The target is peroxiredoxin from Caldimonas thermodepolymerans.

Target sequence: MSQDPRELVVLVTRGTDHELSSVAFTIACGGITAGLKVTAFLTSAAVDLVRRNAADMAHVPPLDPLRQLMTDFMARGGTIIACPPCVKASGYTQADFIDGVEVAGASVIHEKFRNGAASLSF

Starting binder sequence: NDRRLRRARNSLYDEFAELMRKKLSKKALRRAKRMARRGLRLYRASRSRRLRRQFRFMMKNLRRYYRRYLREKGEKGDRELDRLFKEAQ

All structures and binding effects here are computed estimates, and it would take experiments to confirm them.

Is Y13F/A17S predicted to raise, lower or preserve binding to the target? It lowers predicted binding. In the binder's first helix, Tyr13 rests against the target's Arg51, Ala54 and Met57, while Phe13, lacking the hydroxyl, loses Arg51. Ser17 adds hydrogen bonds to the target's Asn53 and Asp56, where Ala17 simply touches Asn53. The binder's Arg9 and Asn10 gain polar contacts too, but its Arg6 lets go of the target's Ala89, Ser90 and Gly91. The losses may outweigh the gains, and the starting design remains the parent.

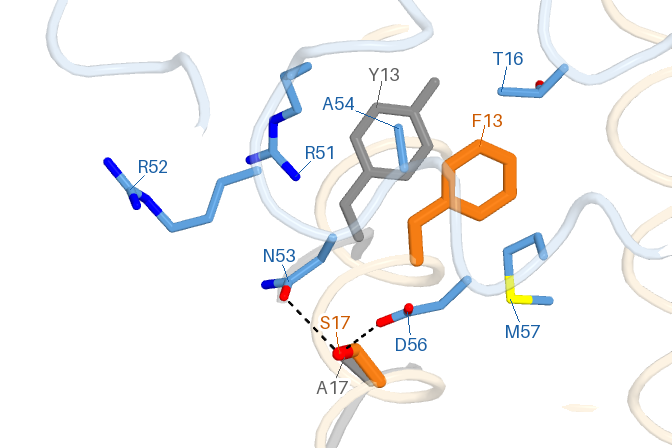
Y13F/A17S near the target's Arg51, Asn53, Ala54, Asp56 and Met57, with old side chains gray, new ones orange and target residues blue. In every panel, a dashed line is a polar contact in that particular model; the text counts only contacts that most of the models share.

Could you tell me whether N1S improves the predicted affinity? Yes, it improves, and this candidate becomes the parent. Neither Asn1 nor Ser1, at the binder's tip, makes steady contact with the target, so the contacts do not explain the gain.

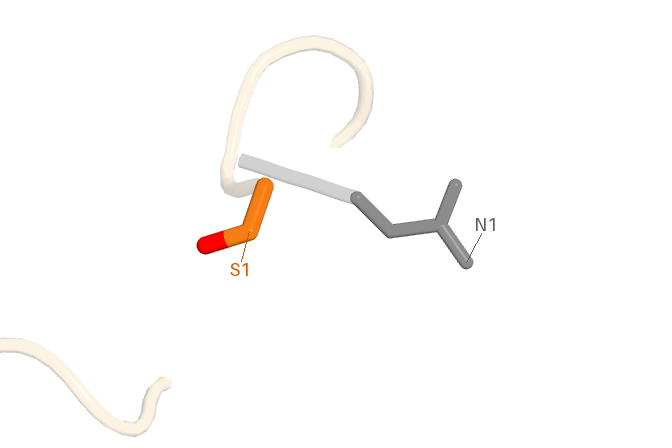
N1S, with no target residue close enough to draw.

How does the N10Y/R50M candidate bind in the model, compared with the parent? It is predicted to bind about as well, but in a different pose. The binder's Asn10 lies against the target's Arg51; the larger Tyr10 also touches Asp48 and Ala54 and hydrogen-bonds to Thr16 and Asp48. In the binder's third helix, Arg50 touches the target's Ala45, forms a salt bridge with Asp48 and hydrogen-bonds to Ser90. Uncharged Met50 sits instead against Asp17, His18, Glu19 and Val60. One set of contacts seems to compensate for another, and the parent stays.

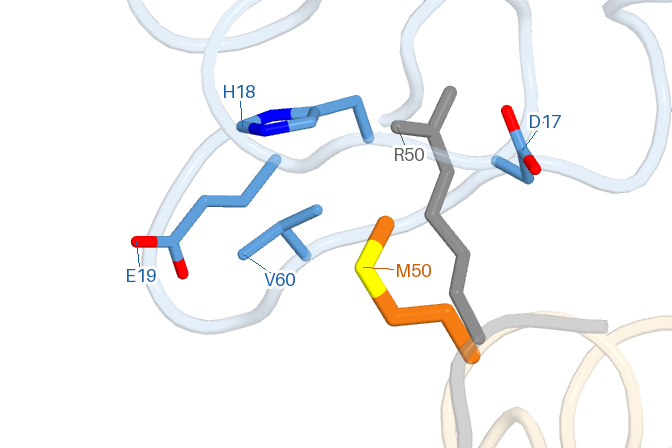
R50M by the target's Asp17, His18, Glu19 and Val60, with the old binder laid onto the new pose.

Does L12G/D82E raise, lower or preserve predicted binding? It raises it in the model, and both changes are carried forward. Gly12 removes a hydrophobic side chain from the binder's first helix, and Glu82 lengthens an acidic one in the fourth. Neither position steadily touches the target before or after, leaving the improvement unexplained.

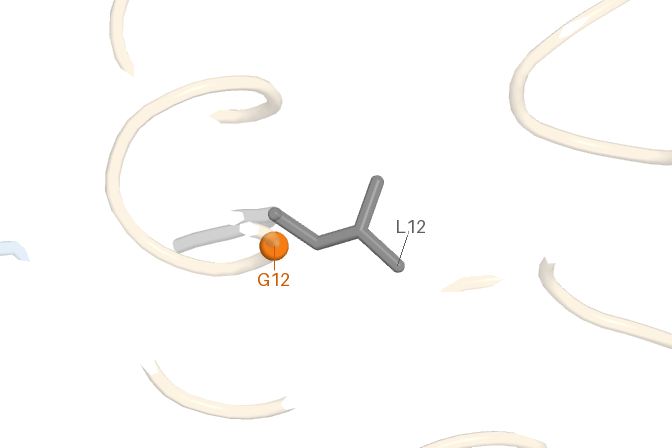
L12G, with no target residue within drawing range.

Would R6Q/A17N/M58V improve the computed affinity? No, it drops sharply, and no reliable pose emerges. In the parent, Arg6 hydrogen-bonds to the backbone of the target's Ala89 and touches Ser90, Ala17 meets the target's Asn53, and Met58 lies against the target's Met57. Glutamine shortens and neutralizes the first, asparagine enlarges the second, and valine reduces the reach of the third. Any of these could contribute, and none is kept.

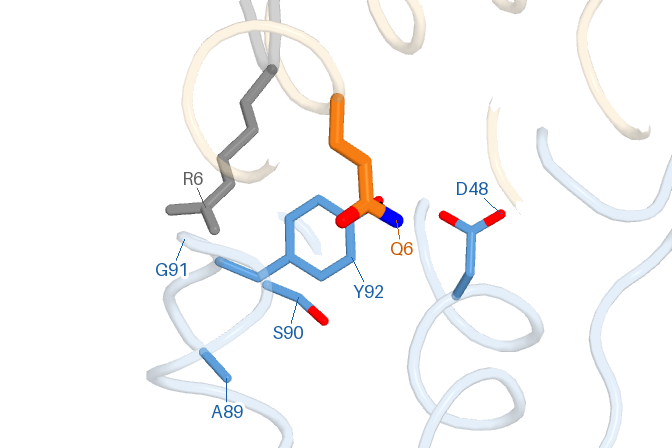
R6Q near the target's Asp48, Ala89, Ser90, Gly91 and Tyr92.

How does the G39L candidate compare with the parent? It is expected to bind much as the parent does. This position in the binder's second helix has no lasting target contact as glycine or leucine, which may be why the extra bulk matters little. The parent keeps Gly39.

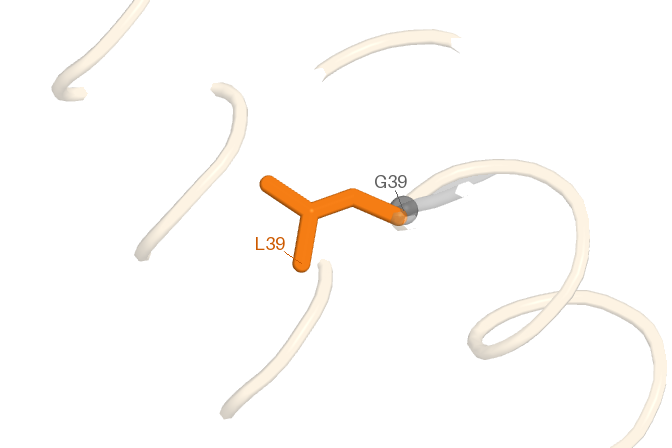
G39L, with no target residue near enough to show.

Is binding predicted to rise, fall or hold with F16I/R67K/R68K? It falls steeply in the model, so the parent stands. The binder's Ile16 still touches the target's Met57, as Phe16 does, while positions 67 and 68 stay positive and off the interface. The binder's Arg9 gains a salt bridge to Asp48, and its Asn10 gains hydrogen bonds to Arg51 and Tyr92, but Arg6 and Arg9 lose their backbone bonds to the target's Ala89 and Ser90. Replacing a flat ring with a branched side chain may reseat the first helix, though the lysines cannot be ruled out.

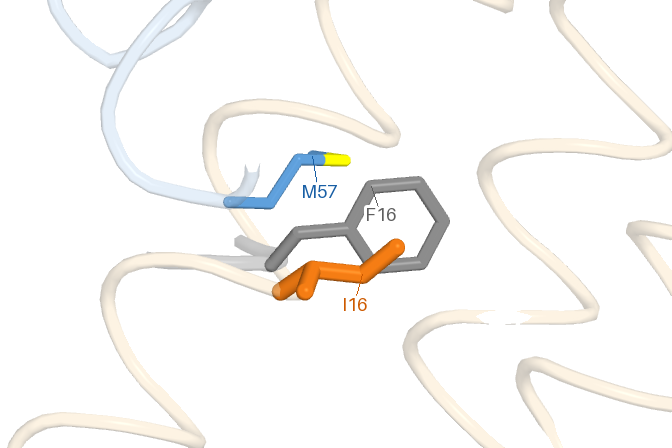
F16I beside the target's Met57.

Can you say whether R50W improves the predicted affinity? No, it drops a long way, and the change is discarded. Trp50 lies against the target's Ser44, Ala89 and Ser90, giving up arginine's salt bridge to Asp48 and hydrogen bond to Ser90. The binder's Arg6 also loses Ala89 and Ser90. Since Met50 is tolerated alongside Tyr10 in another pose, lost charge may be only part of the cause; the bulky ring may also displace Arg6.

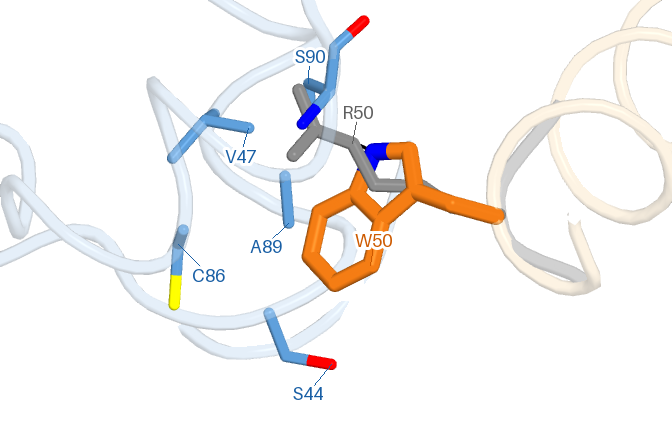
R50W near the target's Ser44, Val47, Cys86, Ala89 and Ser90, with the old binder laid onto the new pose.

How does the modelled D14Y/R64L candidate bind relative to the parent? It is predicted to bind far more weakly, with no dependable pose, and is set aside. The binder's Asp14 forms a salt bridge with Arg51 and a hydrogen bond with Asn53, both in a target loop, and tyrosine cannot supply that negative charge. The binder's Arg64 only grazes the target's Met57. Losing Asp14 is thus the likelier cause, although the changes are not tested separately.

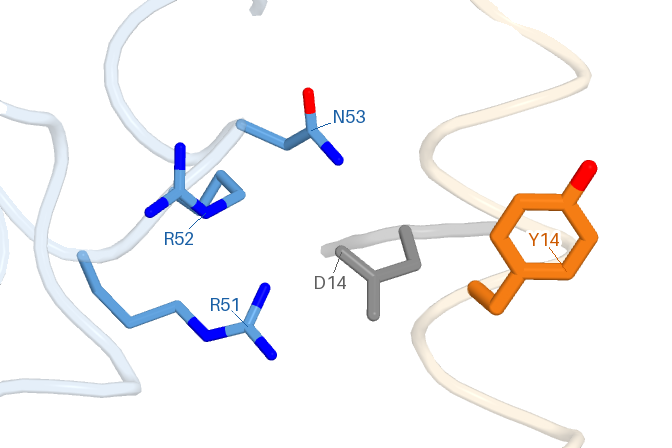
D14Y near the target's Arg51, Arg52 and Asn53, with the candidate laid onto the parent's pose.

Does R9A/D14G/F16L raise, lower or preserve computed binding? It lowers it greatly, and the binder adopts another pose. The parent's Arg9 hydrogen-bonds to the target's Tyr92 and Ser90 backbone, whereas Ala9 just brushes Leu120. Gly14 has no steady contact in place of Asp14's bonds to Arg51 and Asn53, and Leu16 meets the target's Val23 and Ile27 instead of Met57. Stripping polar anchors from the first helix plausibly frees it to move. The parent is retained.

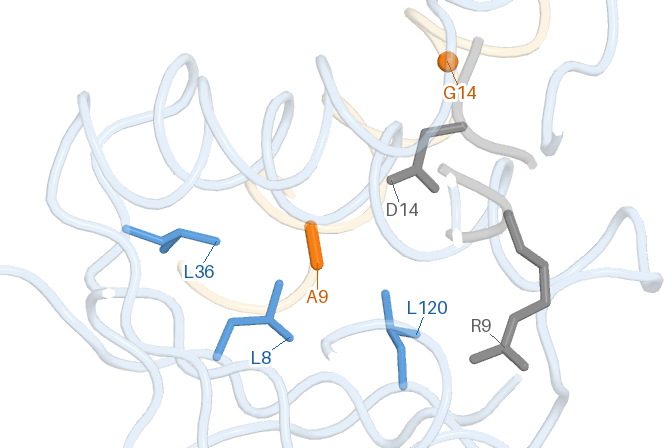
R9A/D14G with the target's Leu8, Leu36 and Leu120, the old binder laid onto the new pose.

Might N10Y alone improve the predicted affinity? No, it drops heavily, and the model finds no trustworthy pose. The binder's Asn10 fits against the target's Arg51, where a tyrosine ring may lack room. Its earlier tolerance comes with Met50, a different pose and an earlier parent, so it apparently depends on context. Asn10 stays.

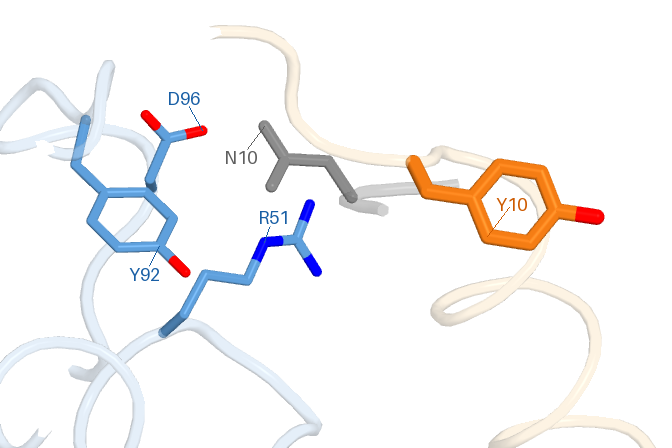
N10Y near the target's Arg51, Tyr92 and Asp96, with the candidate laid onto the parent's pose.

How does the N61W candidate fare against the parent? Its predicted binding is much weaker, and its placement is uncertain. Asn61, in the binder's third helix, lies against the target's Met57. Tryptophan can pair well with methionine, but here it may be too large for a spot already shared with neighboring binder side chains. The change is dropped.

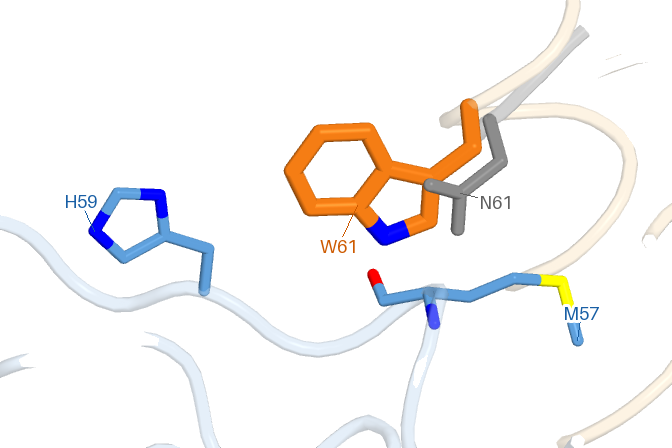
N61W near the target's Met57 and His59, with the candidate laid onto the parent's pose.

Is F57H expected to raise, lower or preserve binding? It lowers predicted binding severely and leaves no convincing pose. The binder's Phe57 spans the target's Thr16, Asp17, Met57 and Ala58. Histidine is smaller and more polar, so it probably covers the nonpolar parts of this patch less well. Phe57 remains.

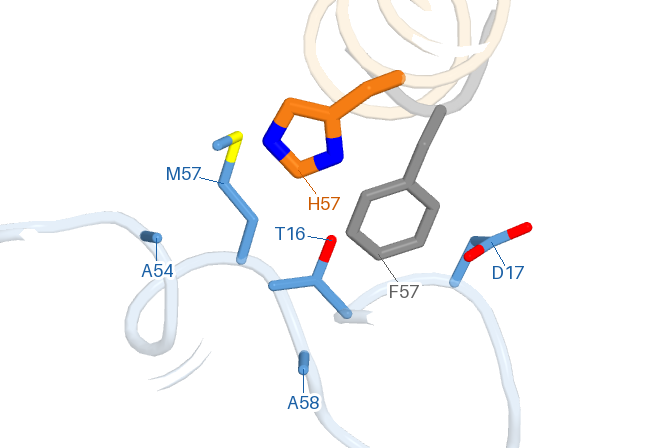
F57H near the target's Thr16, Asp17, Ala54, Met57 and Ala58, with the candidate laid onto the parent's pose.

Could you say whether R21D/Q54E improves the modelled affinity? No, it falls sharply, and neither change is kept. The binder's Gln54 hydrogen-bonds to the target's Asp48, whereas Glu54 puts a negative charge near both Asp17 and Asp48. The pose shifts, and the binder's Arg6 and Arg9 lose their backbone bonds to Ala89 and Ser90. Repulsion is a likely cause, though Asp21 also gives up Arg21's light touch on the target's Asn53.

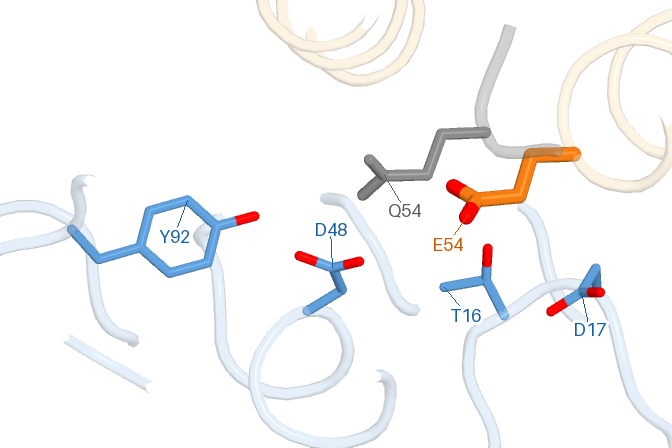
Q54E near the target's Thr16, Asp17, Asp48 and Tyr92.

How does the F16L/A17V candidate bind compared with the parent? It is predicted to bind far more weakly and is passed over. Leu16 still meets the target's Met57, and Val17 touches Asp56 as well as Asn53. Yet the binder's Tyr13 loses the target's Arg51, and its Met58 loses Met57. Removing the ring or enlarging its neighbor may disturb the surrounding fit.

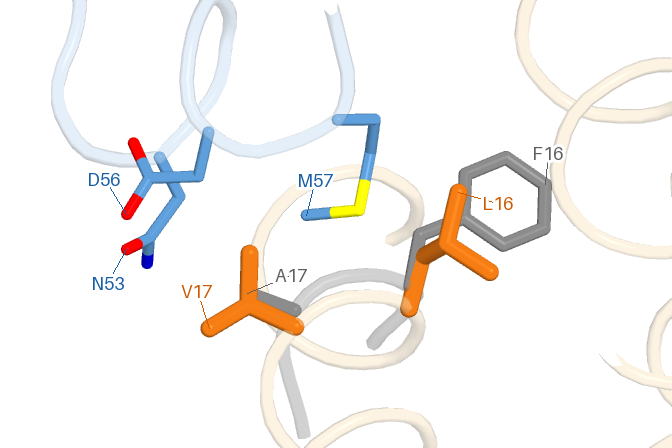
F16L/A17V beside the target's Asn53, Asp56 and Met57.

Does D2I/F16Y/K23P raise, lower or preserve predicted binding? It raises it in the model, and all three changes are kept. Tyr16 preserves an aromatic ring against the target's Met57 while adding a hydroxyl, and the binder's Arg21 gains a hydrogen bond to the target's Asn53. Position 2 in the first helix and position 23 in a loop make no steady target contact before or after. Proline might stiffen that loop, but no single change can be credited.

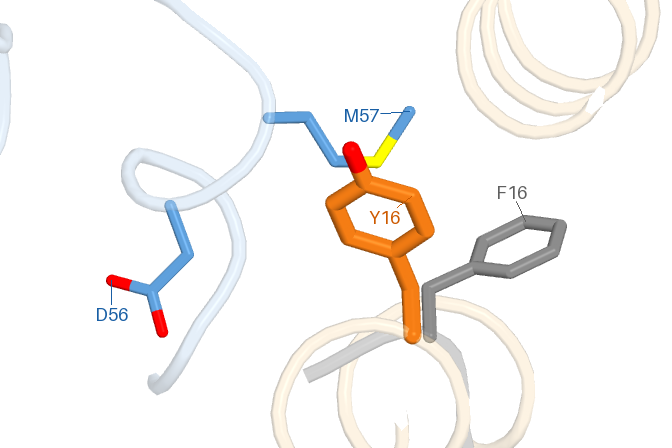
F16Y beside the target's Asp56 and Met57.

This candidate is the best overall. It carries N1S/D2I/L12G/F16Y/K23P/D82E and is predicted to bind far better than the starting design, with a confidently modelled interface.

Final binder sequence: SIRRLRRARNSGYDEYAELMRKPLSKKALRRAKRMARRGLRLYRASRSRRLRRQFRFMMKNLRRYYRRYLREKGEKGDRELERLFKEAQ

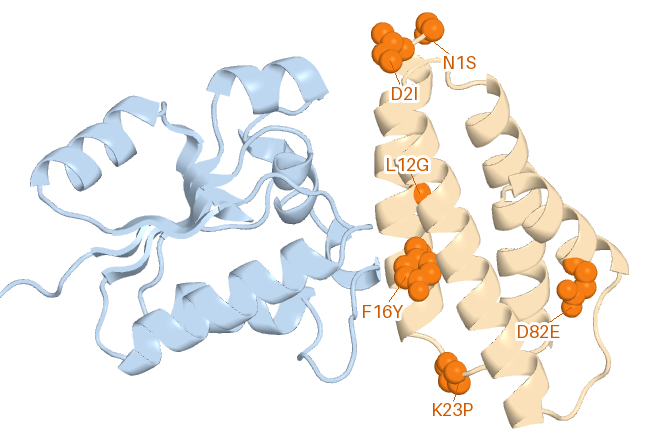
The final complex, with the target pale blue, the binder pale orange and side chains that differ from the start as orange spheres.

What does this target want from a binder? The predictions favor polar anchors around a snug patch centered on the target's Met57. On the binder's first helix, they favor long, positive Arg6 and Arg9 reaching the backbone of Ala89 and Ser90, compact Asn10 by Arg51, and acidic Asp14 bonding to Arg51 and Asn53. Tyr13 and an aromatic ring at position 16 cover Met57, while small Ala17 and hydrogen-bonding Arg21 meet Asn53. On the third helix, they favor Arg50 and Arg53 opposite the target's Asp48 and Asp17, neutral Gln54 bonding to Thr16 and Asp48, and Phe57, Met58 and Asn61 around Met57.

The predictions disfavor bulky rings at binder positions 10, 50 and 61 in this pose, and histidine at 57. With less certainty, since these changes come in combinations, they also disfavor losing the acid at 14, aliphatic side chains at 16, larger ones at 17 and a negative charge at 54. The favored designs keep the interface chemistry largely intact and vary mostly at positions that do not touch the target.